# Fitting a nanobody to peach thaumatin-like protein 2

The site on thaumatin-like protein 2 from peach (Prunus persica) poses a problem of mixed chemistry. Aromatic rings lie among charged side chains and backbone polar groups, spread over strands, helices and loops. A binder has to cover the hydrophobic patches while compensating the polar groups for the water it displaces.

Target sequence: ATMSFKNNCPYTVWPASFGNPQLSTTGFELASQASFQLDTPVPWSGRFWARTRCSTDASGKFVCETADCDSGQLMCNGKTGIPPATLAEFTIAAGGGQDFYDVSLVDGFNLPMSVTPQGGTGTCKMGSCAANVNLVCPSELQKIGSDGSVVACLSACVKFGEPQYCCTPPQETKEKCPPTNYSQIFHEQCPDAYSYAFDDNKGLFTCSGGPNYLITFCP

Starting nanobody (VHH): EVQLVESGGGLVQPGGSLTLSCAASGFTVSSRLMAWYRQAPGKKRELVAGIARGGGTYYADSVKGRFTISRDNAKNSVYLQMNSLRAEDTAVYYCAALGLDYLTGEIENYWGQGTLVTVSS

Co-folded model of the target and the binder:
């Protein structure tokens, strides 16, 4: 599938990928209002995110204030983003089957994002988190940037690491792991995104027929 | 090591029912998108049903209302209840674990060896 990226944010972002098979491009710079395209293999499973506030530090390493992949360089090269990060997740089917896609806040939020199928058959709805969740982020979940502003919002799972928030054993089923007050804050802002691990009814989307996808930052 | 083992296939008359089982090992079924696919001779493999981490279900139009996918987390297993079977349901049925494993970060897709379902009078 062809993945198109559009940066509608008033600031530069540094999109990144993690997937199987690994893509030839695992990180790139995307200036405000710029676009970029890449192709995935078929089948392909993976995720995209955007790093923010990236620069070269005093030791010569490329680092980002949010969602850095800890590679020290622009390309993430098989490393995933350090939470908090808004994720676009994909399962791209072989042979004309159904693709599955979502925008996920399970690892927290750093910037608004949408995923829009282009073409295809079936429901093919846009998945999105278009609200700036940082504006309503509880103080205990805030990530503060170098300028003192809230640059990202941790999920309760990322912050606390407990089974009730991460839905890990012994709470690894939907019945044992209901929404929490923290996940409801994310859900109220972004009802079409995952607010926690078991939020499929609201956050998981399908589209068939080999569509392409548009990923928009700050939609 | 991840393994998916299907069972429950067999010969059934039109209008009959079968339940397919998929026993998983090496990962937790609730942490991945799980699916049933089928492939008839000379045809492309097609999605039949899927069940997401939170239990949301997805069905091909050709099986809606007749097939039900379910998951038993205690047995680490996924099931496909097939009712009102028709000749065109004849295929090898495959269990698949797809997408990102939320618990481990694993993204490799895994497939079982398949179980044959034959619907004939």
């Amino acid at each position: 599938a062809t993945m198109s990226f559009k940066n509608n944010c008033p600031y530069t972002v540094w999109p990144a990928s993690f997937g199987n098979p690994q893509l030839s491009t695992t990180g790139f710079e995307l200036a405000s209002q710029a676009s970029f395209q890449l192709d995935t293999p078929v089948p392909w499973s993976g995720r995209f995110w955007a790093r923010t506030r990236c620069s070269t530090d005093a030791s010569g390493k490329f680092v980002c204030e949010t969602a850095d992949c800890d590679s020290g360089q622009l390309m993430c090269n098989g490393k995933t983003g350090i939470p908090p990060a808004t994720l676009a997740e994909f399962t791209i089917a072989a042979g004309g089957g159904q693709d599955f896609y979502d925008v996920s806040l399970v690892d927290g939020f750093n910037l608004p994002m949408s995923v829009t199928p282009q073409g295809g058959t079936g429901t093919c709805k846009m998945g999105s988190c278009a609200a700036n969740v940082n504006l309503v982020c509880p103080s205990e979940l805030q990530k503060i940037g170098s300028d003192g502003s809230v640059v990202a919002c941790l999920s309760a799972c990322v912050k606390f690491g407990e089974p009730q928030y991460c839905c890990t054993p012994p709470q690894e089923t939907k019945e044992k792991c209901p929404p929490t007050n923290y996940s409801q804050i994310f859900h109220e802002q972004c009802p079409d995104a995952y607010s926690y691990a078991f939020d499929d009814n609201k956050g998981l989307f399908t589209c068939s027929g080999g569509p392409n996808y548009l990923i928009t930052f700050c939609p | 090591e991840v393994q998916l083992v299907e069972s429950g296939g067999g010969l059934v008359q039109p209008g009959g029912s079968l339940t397919l089982s998929c026993a998983a090992s090496g990962f937790t079924v609730s942490s991945r998108l799980m699916a049933w696919y089928r492939q008839a001779p000379g045809k492309k493999r097609e999605l039949v049903a899927g069940i997401a981490r939170g239990g949301g279900t997805y069905y091909a139009d050709s099986v809606k209302g007749r097939f039900t996918i379910s998951r038993d987390n205690a047995k680490n297993s996924v099931y496909l209840q097939m009712n009102s079977l028709r000749a065109e349901d004849t295929a090898v049925y495959y269990c698949a674990a797809l997408g990102l494993d939320y618990l481990t970060g694993e993204i490799e897709n895994y497939w079982g060896q398949g179980t044959l379902v034959t619907v004939s009078s």

All structures and binding effects here are computed rather than measured. Numbering is sequential along each chain and follows no antibody scheme. Each variant is made from, and compared with, the working design, meaning the best one so far.

## 1. Arginine at position 30

With arginine in place of Ser30 in the binder's CDR1, the variant ranks far worse. Serine hydrogen-bonds to the backbone of target Glu172, whereas the arginine variant cannot be placed reliably on the target. The long side chain may simply not fit. Serine stays.

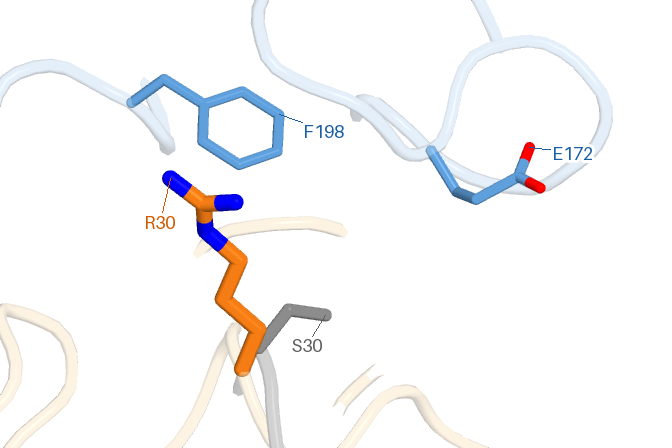
Arginine (orange) in place of binder Ser30 (gray), with target Glu172 and Phe198 (blue). The close-ups each come from a single predicted structure, whose polar contacts are dashed; some don't hold up in repeat predictions, and the text doesn't count them.

## 2. Asparagine at position 30

Asparagine in place of binder Ser30 leaves computed binding about the same. The hydrogen bond to the backbone of target Glu172 survives, which suggests that another compact polar residue can do serine's job. The mutation is not kept.

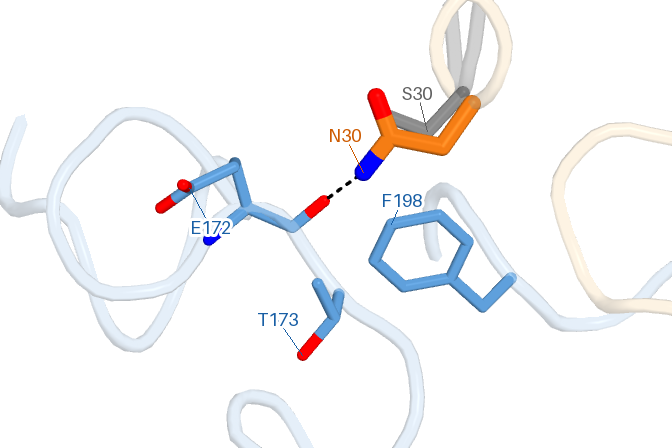
Asparagine in place of binder Ser30, with target Glu172, Thr173 and Phe198.

## 3. Glycine at 52 and threonine at 56

This variant has glycine in place of Ala52 and threonine in place of Gly56, both in CDR2, and the calculation favors it. Position 52 gives up most of its packing against target Asp200. Position 56, which only grazed target Asp200 and Asn201, now rests against both, hydrogen-bonding to Asp200 through backbone and side chain and also to the backbone of Asn201.

That polar network is a plausible source of the gain, although neither mutation is tested alone. Both enter the working design.

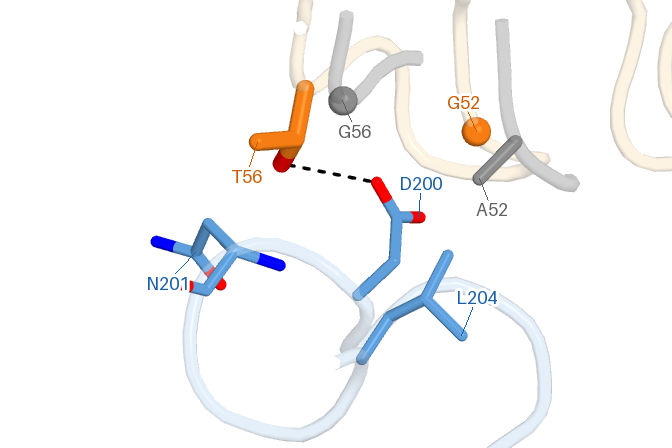
Glycine in place of binder Ala52 and threonine in place of Gly56, with target Asp200, Asn201 and Leu204.

## 4. Valine at position 107

Valine in place of Ile107 in CDR3 ranks about level with the working design. Isoleucine lies against target Phe18, Gly19 and Asn20. Valine, one carbon smaller, loses only Asn20, so the remaining packing may be enough. Isoleucine is retained.

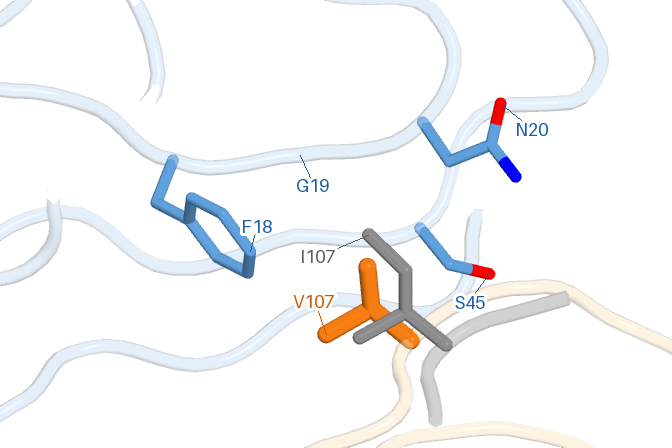
Valine in place of binder Ile107, with target Phe18, Gly19, Asn20 and Ser45.

## 5. Tyrosine at 52 and methionine at 53

Tyrosine in place of Gly52 and methionine in place of Arg53, in CDR2, are together strongly disfavored by the calculation. Arginine lies against target Tyr194 and Phe198 and hydrogen-bonds to the Ala197 backbone, while its own backbone bonds to target Asp200. The variant yields no trustworthy complex. Crowding at 52, loss of the arginine or both could be responsible, and the pair is dropped.

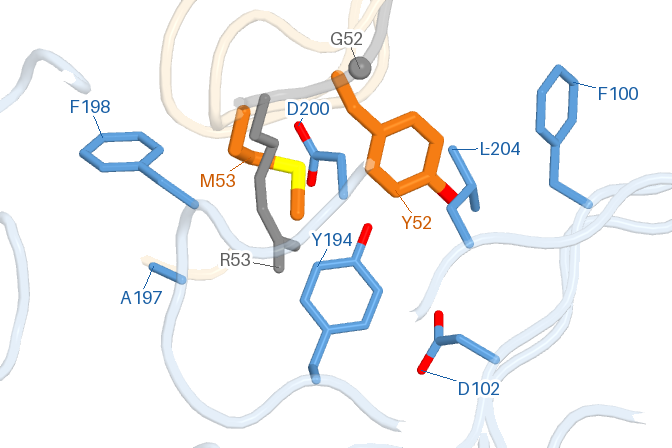
Tyrosine in place of binder Gly52 and methionine in place of Arg53, with target residues including Tyr194, Phe198 and Asp200.

## 6. Histidine at 52 and glutamate at 56

With histidine in place of binder Gly52 and glutamate in place of Thr56, computed binding falls sharply. No dependable model shows what becomes of threonine's bonds to target Asp200 and Asn201. Glutamate could be repelled by the aspartate, and histidine may lack room, but the effects cannot be separated. Neither mutation is kept.

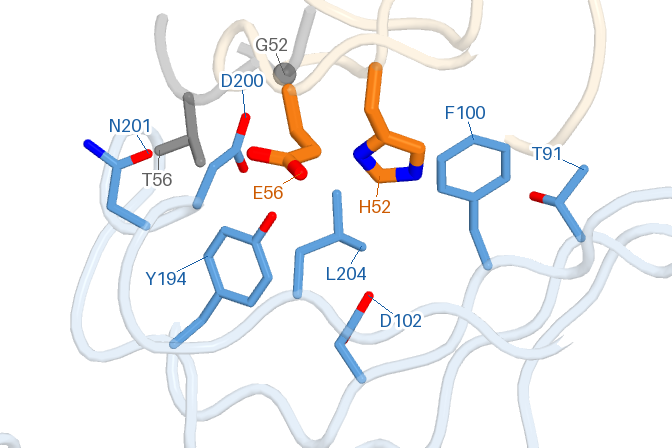
Histidine in place of binder Gly52 and glutamate in place of Thr56, with target residues including Phe100, Asp200 and Asn201.

## 7. Threonine at position 30

Threonine in place of binder Ser30 ranks far better and joins the working design. It hydrogen-bonds to the backbone of target Glu172 just as serine does. Elsewhere, binder Leu47 regains contact with target Phe100, while binder Gly54 loses a hydrogen bond to target Lys174, among other shifts.

These contacts do not explain so large a gain. Threonine's extra methyl group restricts its conformations and may hold the residue ready for bonding.

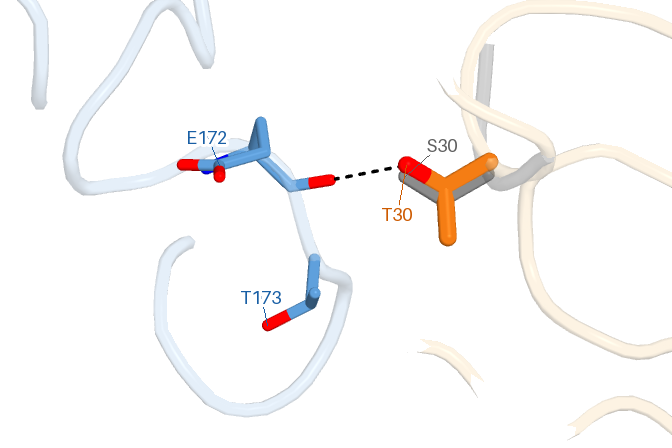
Threonine in place of binder Ser30, with target Glu172 and Thr173.

## 8. Tryptophan at position 58

Tryptophan in place of Tyr58 in CDR2 is expected to hurt. Tyrosine spans target Phe100, Leu204 and Thr206 and hydrogen-bonds to the Asp200 backbone. Tryptophan keeps only Leu204, so the larger ring system seems a poorer match to this patch. Tyrosine stays.

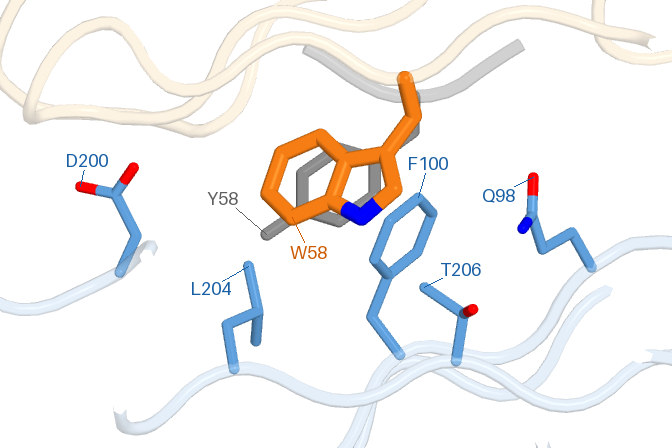
Tryptophan in place of binder Tyr58, with target Gln98, Phe100, Asp200, Leu204 and Thr206.

## 9. Phenylalanine at position 100

With phenylalanine in place of Leu100 in the binder's CDR3, computed binding goes up. Leucine reaches only target Arg47, while the ring also meets target Phe18 and Gly46. A flat aromatic face generally pairs well with arginine and with other rings, which may explain the gain. Binder Glu108 also gains a hydrogen bond to target Asn20, as binder Asn109 loses its bond to target Ser45. The mutation is carried forward.

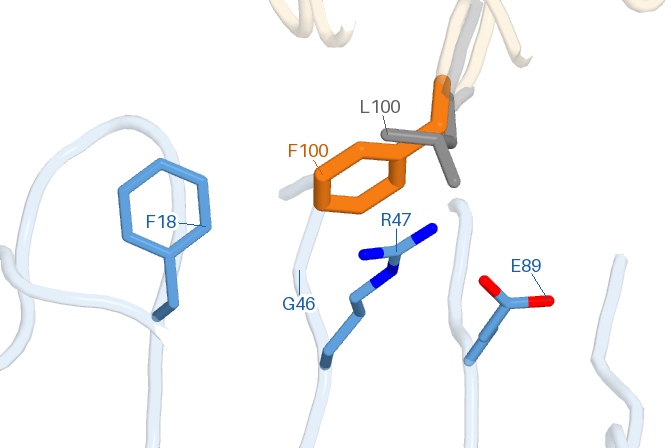
Phenylalanine in place of binder Leu100, with target Phe18, Gly46, Arg47 and Glu89.

## 10. Tyrosine at position 54

Tyrosine in place of Gly54 in CDR2 ranks far worse. Glycine's backbone hydrogen-bonds to target Asp200, and the variant finds no convincing position on the target. The loop probably depends on glycine's small size or conformational freedom, and glycine remains.

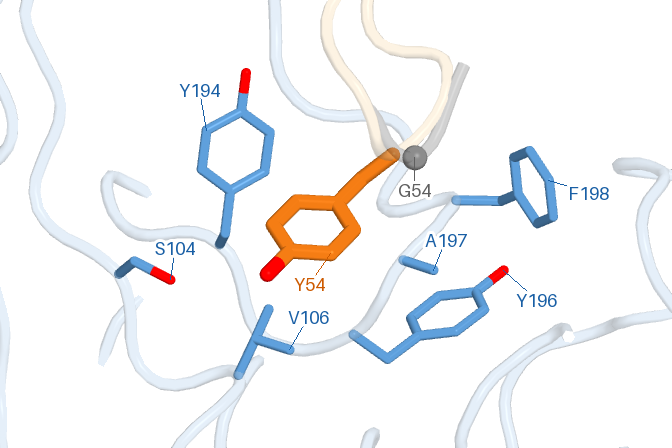
Tyrosine in place of binder Gly54, with the old binder laid onto the new pose and target residues including Tyr194, Tyr196 and Phe198.

## 11. Asparagine at position 102

Asparagine in place of Tyr102 in CDR3 is heavily disfavored by the calculation. Tyrosine nestles against target Cys167, Ala197 and Phe198 and hydrogen-bonds to the Cys167 backbone. The variant's placement is too uncertain to interpret, but a short amide presumably cannot cover this hydrophobic surface. Tyrosine is kept.

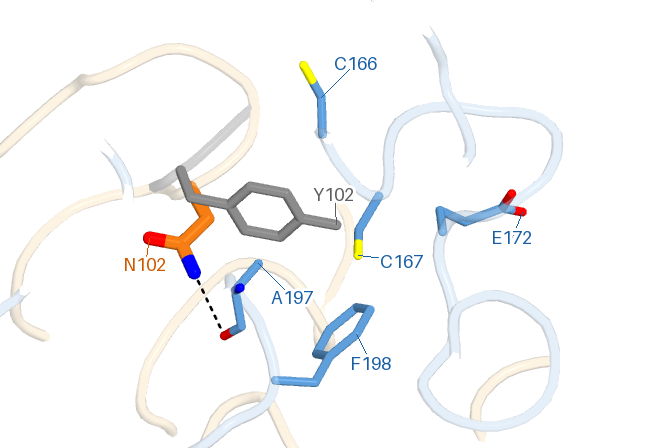
Asparagine in place of binder Tyr102, with target Cys166, Cys167, Glu172, Ala197 and Phe198.

## 12. Phenylalanine at 58 and tryptophan at 103

Phenylalanine in place of Tyr58 in CDR2, with tryptophan in place of Leu103 in CDR3, makes little difference to the ranking. Phenylalanine still covers target Phe100, Leu204 and Thr206 but loses the bond to the Asp200 backbone. Tryptophan extends leucine's contact with target Thr168 to Pro169 and Glu172.

Meanwhile binder Tyr102 leaves target Cys167 and Ala197 and hydrogen-bonds to target Glu89. Gains and losses may cancel, and neither mutation is adopted.

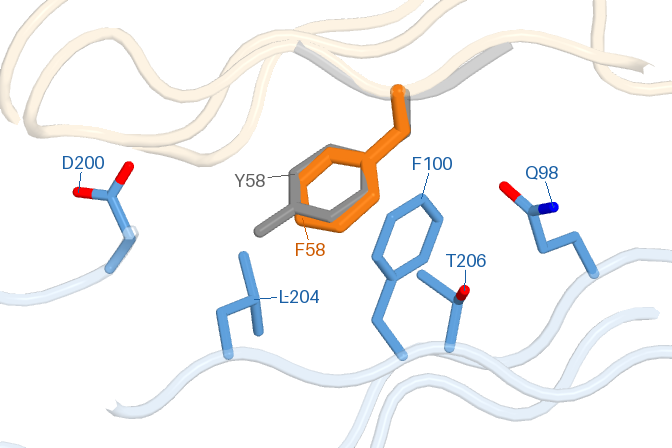
Phenylalanine in place of binder Tyr58, with target Gln98, Phe100, Asp200, Leu204 and Thr206.

## 13. Histidine at position 98

Histidine in place of Leu98 in CDR3 is expected to hurt badly. It sits against target Thr91, which leucine hardly reaches, but binder Arg53 loses packing with target Ala197 and binder Glu108 loses its bond to target Asn20. The contacts do not account for the size of the drop, though burying a polar ring could contribute. Leucine stays.

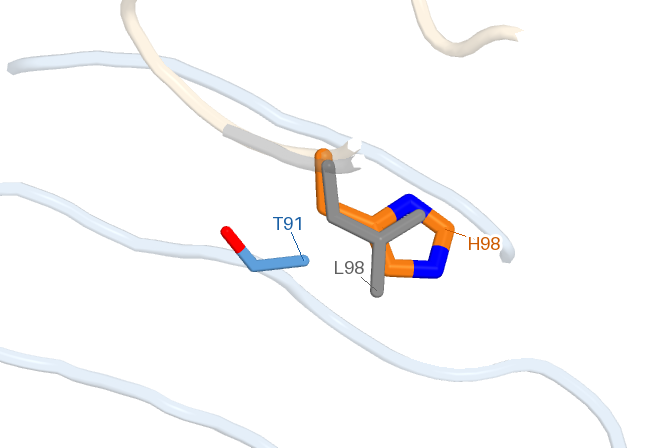
Histidine in place of binder Leu98, with target Thr91.

## 14. Valine at position 30

With valine in place of binder Thr30, computed binding goes down steeply. Valine touches target Glu172 and Phe198 but makes no hydrogen bond to the Glu172 backbone. Because it has nearly threonine's shape, with a methyl group for the hydroxyl, the comparison suggests that branching is not enough without the polar group. Threonine is retained.

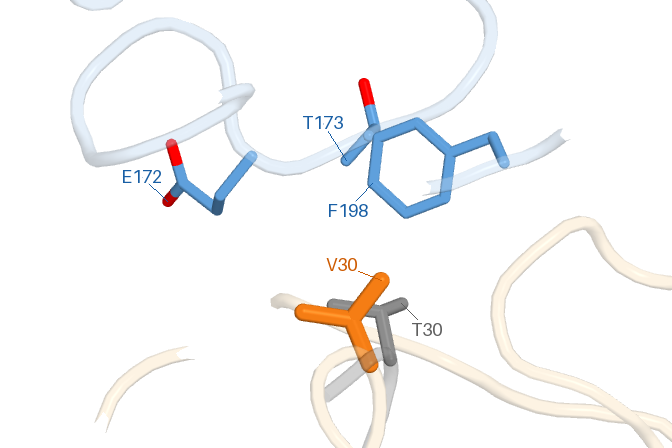
Valine in place of binder Thr30, with target Glu172, Thr173 and Phe198.

## 15. Methionine at position 33

Methionine in place of Leu33 in CDR1 is roughly neutral in the calculation. It preserves leucine's contact with target Phe100 and adds Leu204, so either hydrophobic side chain appears to suit the patch. Binder Arg53 and Glu108 suffer the same losses as in variant 13, a warning against reading too much into distant shifts. Leucine remains.

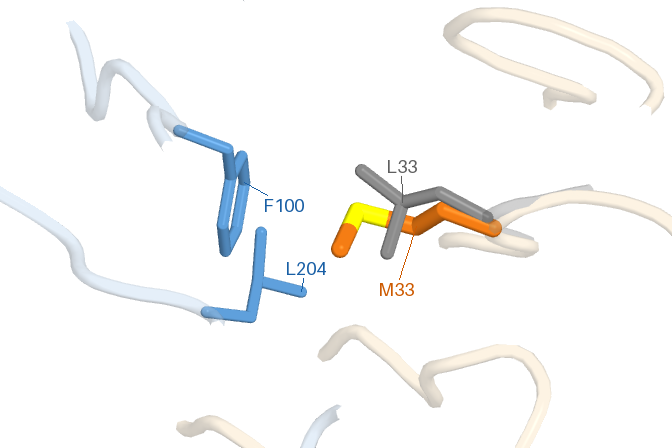
Methionine in place of binder Leu33, with target Phe100 and Leu204.

## 16. Serine at position 108

Serine in place of Glu108 in CDR3 ranks far worse. Glutamate hydrogen-bonds to target Asn20, which serine scarcely reaches, and neighboring binder Ile107 loses contact with target Phe18. Since variant 15 loses the Asn20 bond at no evident cost, glutamate's length or charge may matter beyond that bond. Glutamate is kept.

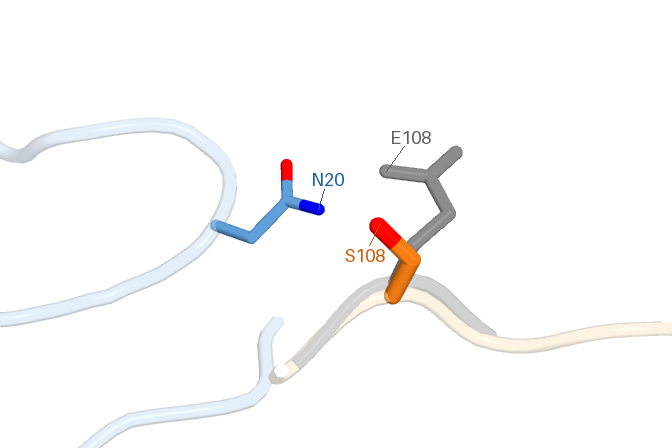
Serine in place of binder Glu108, with target Asn20.

## 17. Asparagine at position 58

Asparagine in place of binder Tyr58 is disfavored by the calculation. It only brushes target Gln98 and Thr206, giving up the packing with target Phe100 and Leu204 and the bond to the Asp200 backbone. It appears too small and polar for the patch and is discarded.

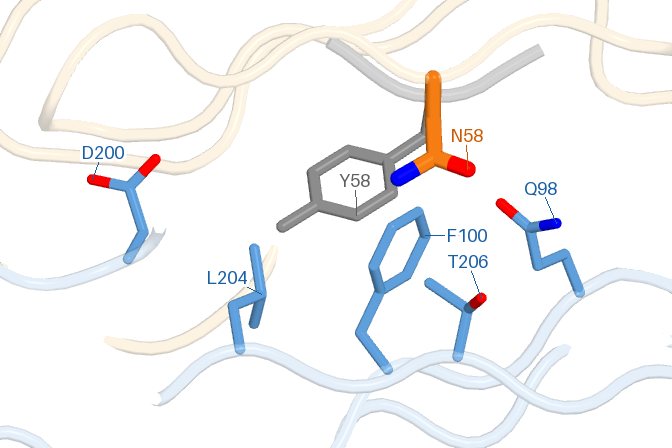
Asparagine in place of binder Tyr58, with target Gln98, Phe100, Asp200, Leu204 and Thr206.

## 18. Glycine at 56 and arginine at 102

Glycine in place of binder Thr56, combined with arginine in place of Tyr102, sends computed binding far down. No reliable complex emerges. The variant removes both the side chain that engages target Asp200 and Asn201 and the ring that covers target Cys167, Ala197 and Phe198. Either loss could contribute, and the working design is unchanged.

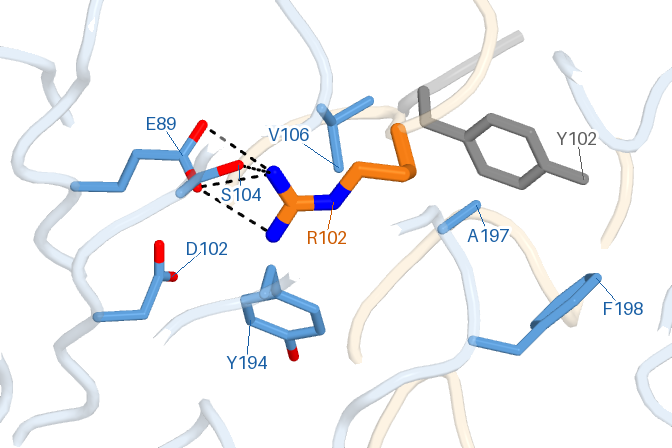
Arginine in place of binder Tyr102, with target residues including Glu89, Ala197 and Phe198.

## 19. Histidine at position 58

Histidine in place of binder Tyr58 ranks worse. It holds on to target Phe100 and Thr206 but loses Leu204 and the bond to the Asp200 backbone. Taken with the tryptophan, phenylalanine and asparagine variants, this suggests that a single six-membered ring fits best. Tyrosine stays.

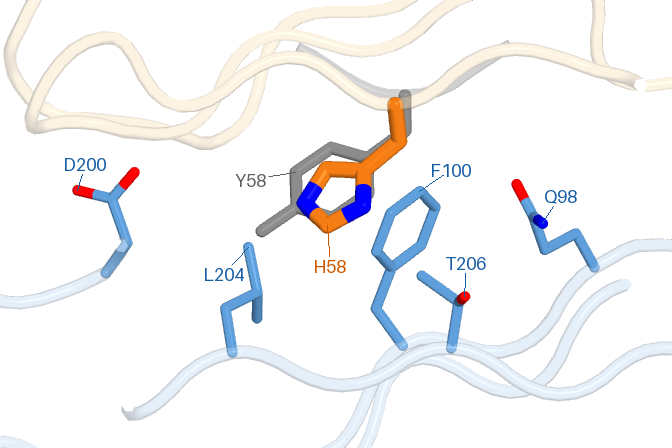
Histidine in place of binder Tyr58, with target Gln98, Phe100, Asp200, Leu204 and Thr206.

## The resulting design

The best design overall is variant 9, which ranks far better than the start and has a confidently predicted interface. It carries threonine in place of Ser30, glycine in place of Ala52, threonine in place of Gly56 and phenylalanine in place of Leu100.

Final sequence: EVQLVESGGGLVQPGGSLTLSCAASGFTVTSRLMAWYRQAPGKKRELVAGIGRGGTTYYADSVKGRFTISRDNAKNSVYLQMNSLRAEDTAVYYCAALGFDYLTGEIENYWGQGTLVTVSS

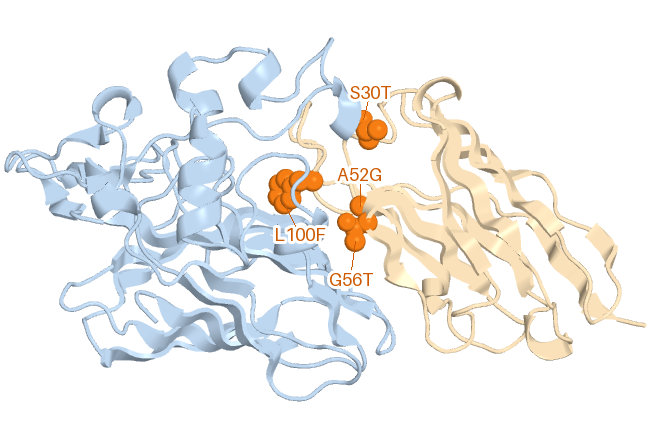
The whole final complex, with the target pale blue, the binder pale orange and the side chains that differ from the start as orange spheres.

## What this target wants from a binder

Near the target's acidic residues, the predictions favor compact hydrogen-bonding groups. Threonine is preferred at binder position 30, against the backbone of target Glu172. Around target Asp200 and Asn201, the favored CDR2 pairs Gly52 with Thr56 and keeps Gly54. It also retains Arg53, which reaches target Ala197 and Phe198 but is never tested alone.

On the hydrophobic patches, the predictions favor aromatic rings of matching size. Binder Tyr58 covers target Phe100, Leu204 and Thr206, the binder's own Phe100 meets target Phe18, Gly46 and Arg47, and binder Tyr102 lies on target Cys167, Ala197 and Phe198. CDR3 also fares better with leucine than histidine at 98, and with glutamate than serine at 108, opposite target Asn20. The binder tolerates methionine at 33, valine at 107, and phenylalanine at 58 paired with tryptophan at 103, without predicted gain.

The predictions argue against bulky residues at binder position 54 and probably 52, arginine or valine at 30, tryptophan or histidine at 58, and a short amide in place of the tyrosine at 58 or 102. They favor side chains that match the local size and polarity over those that merely touch more of the target.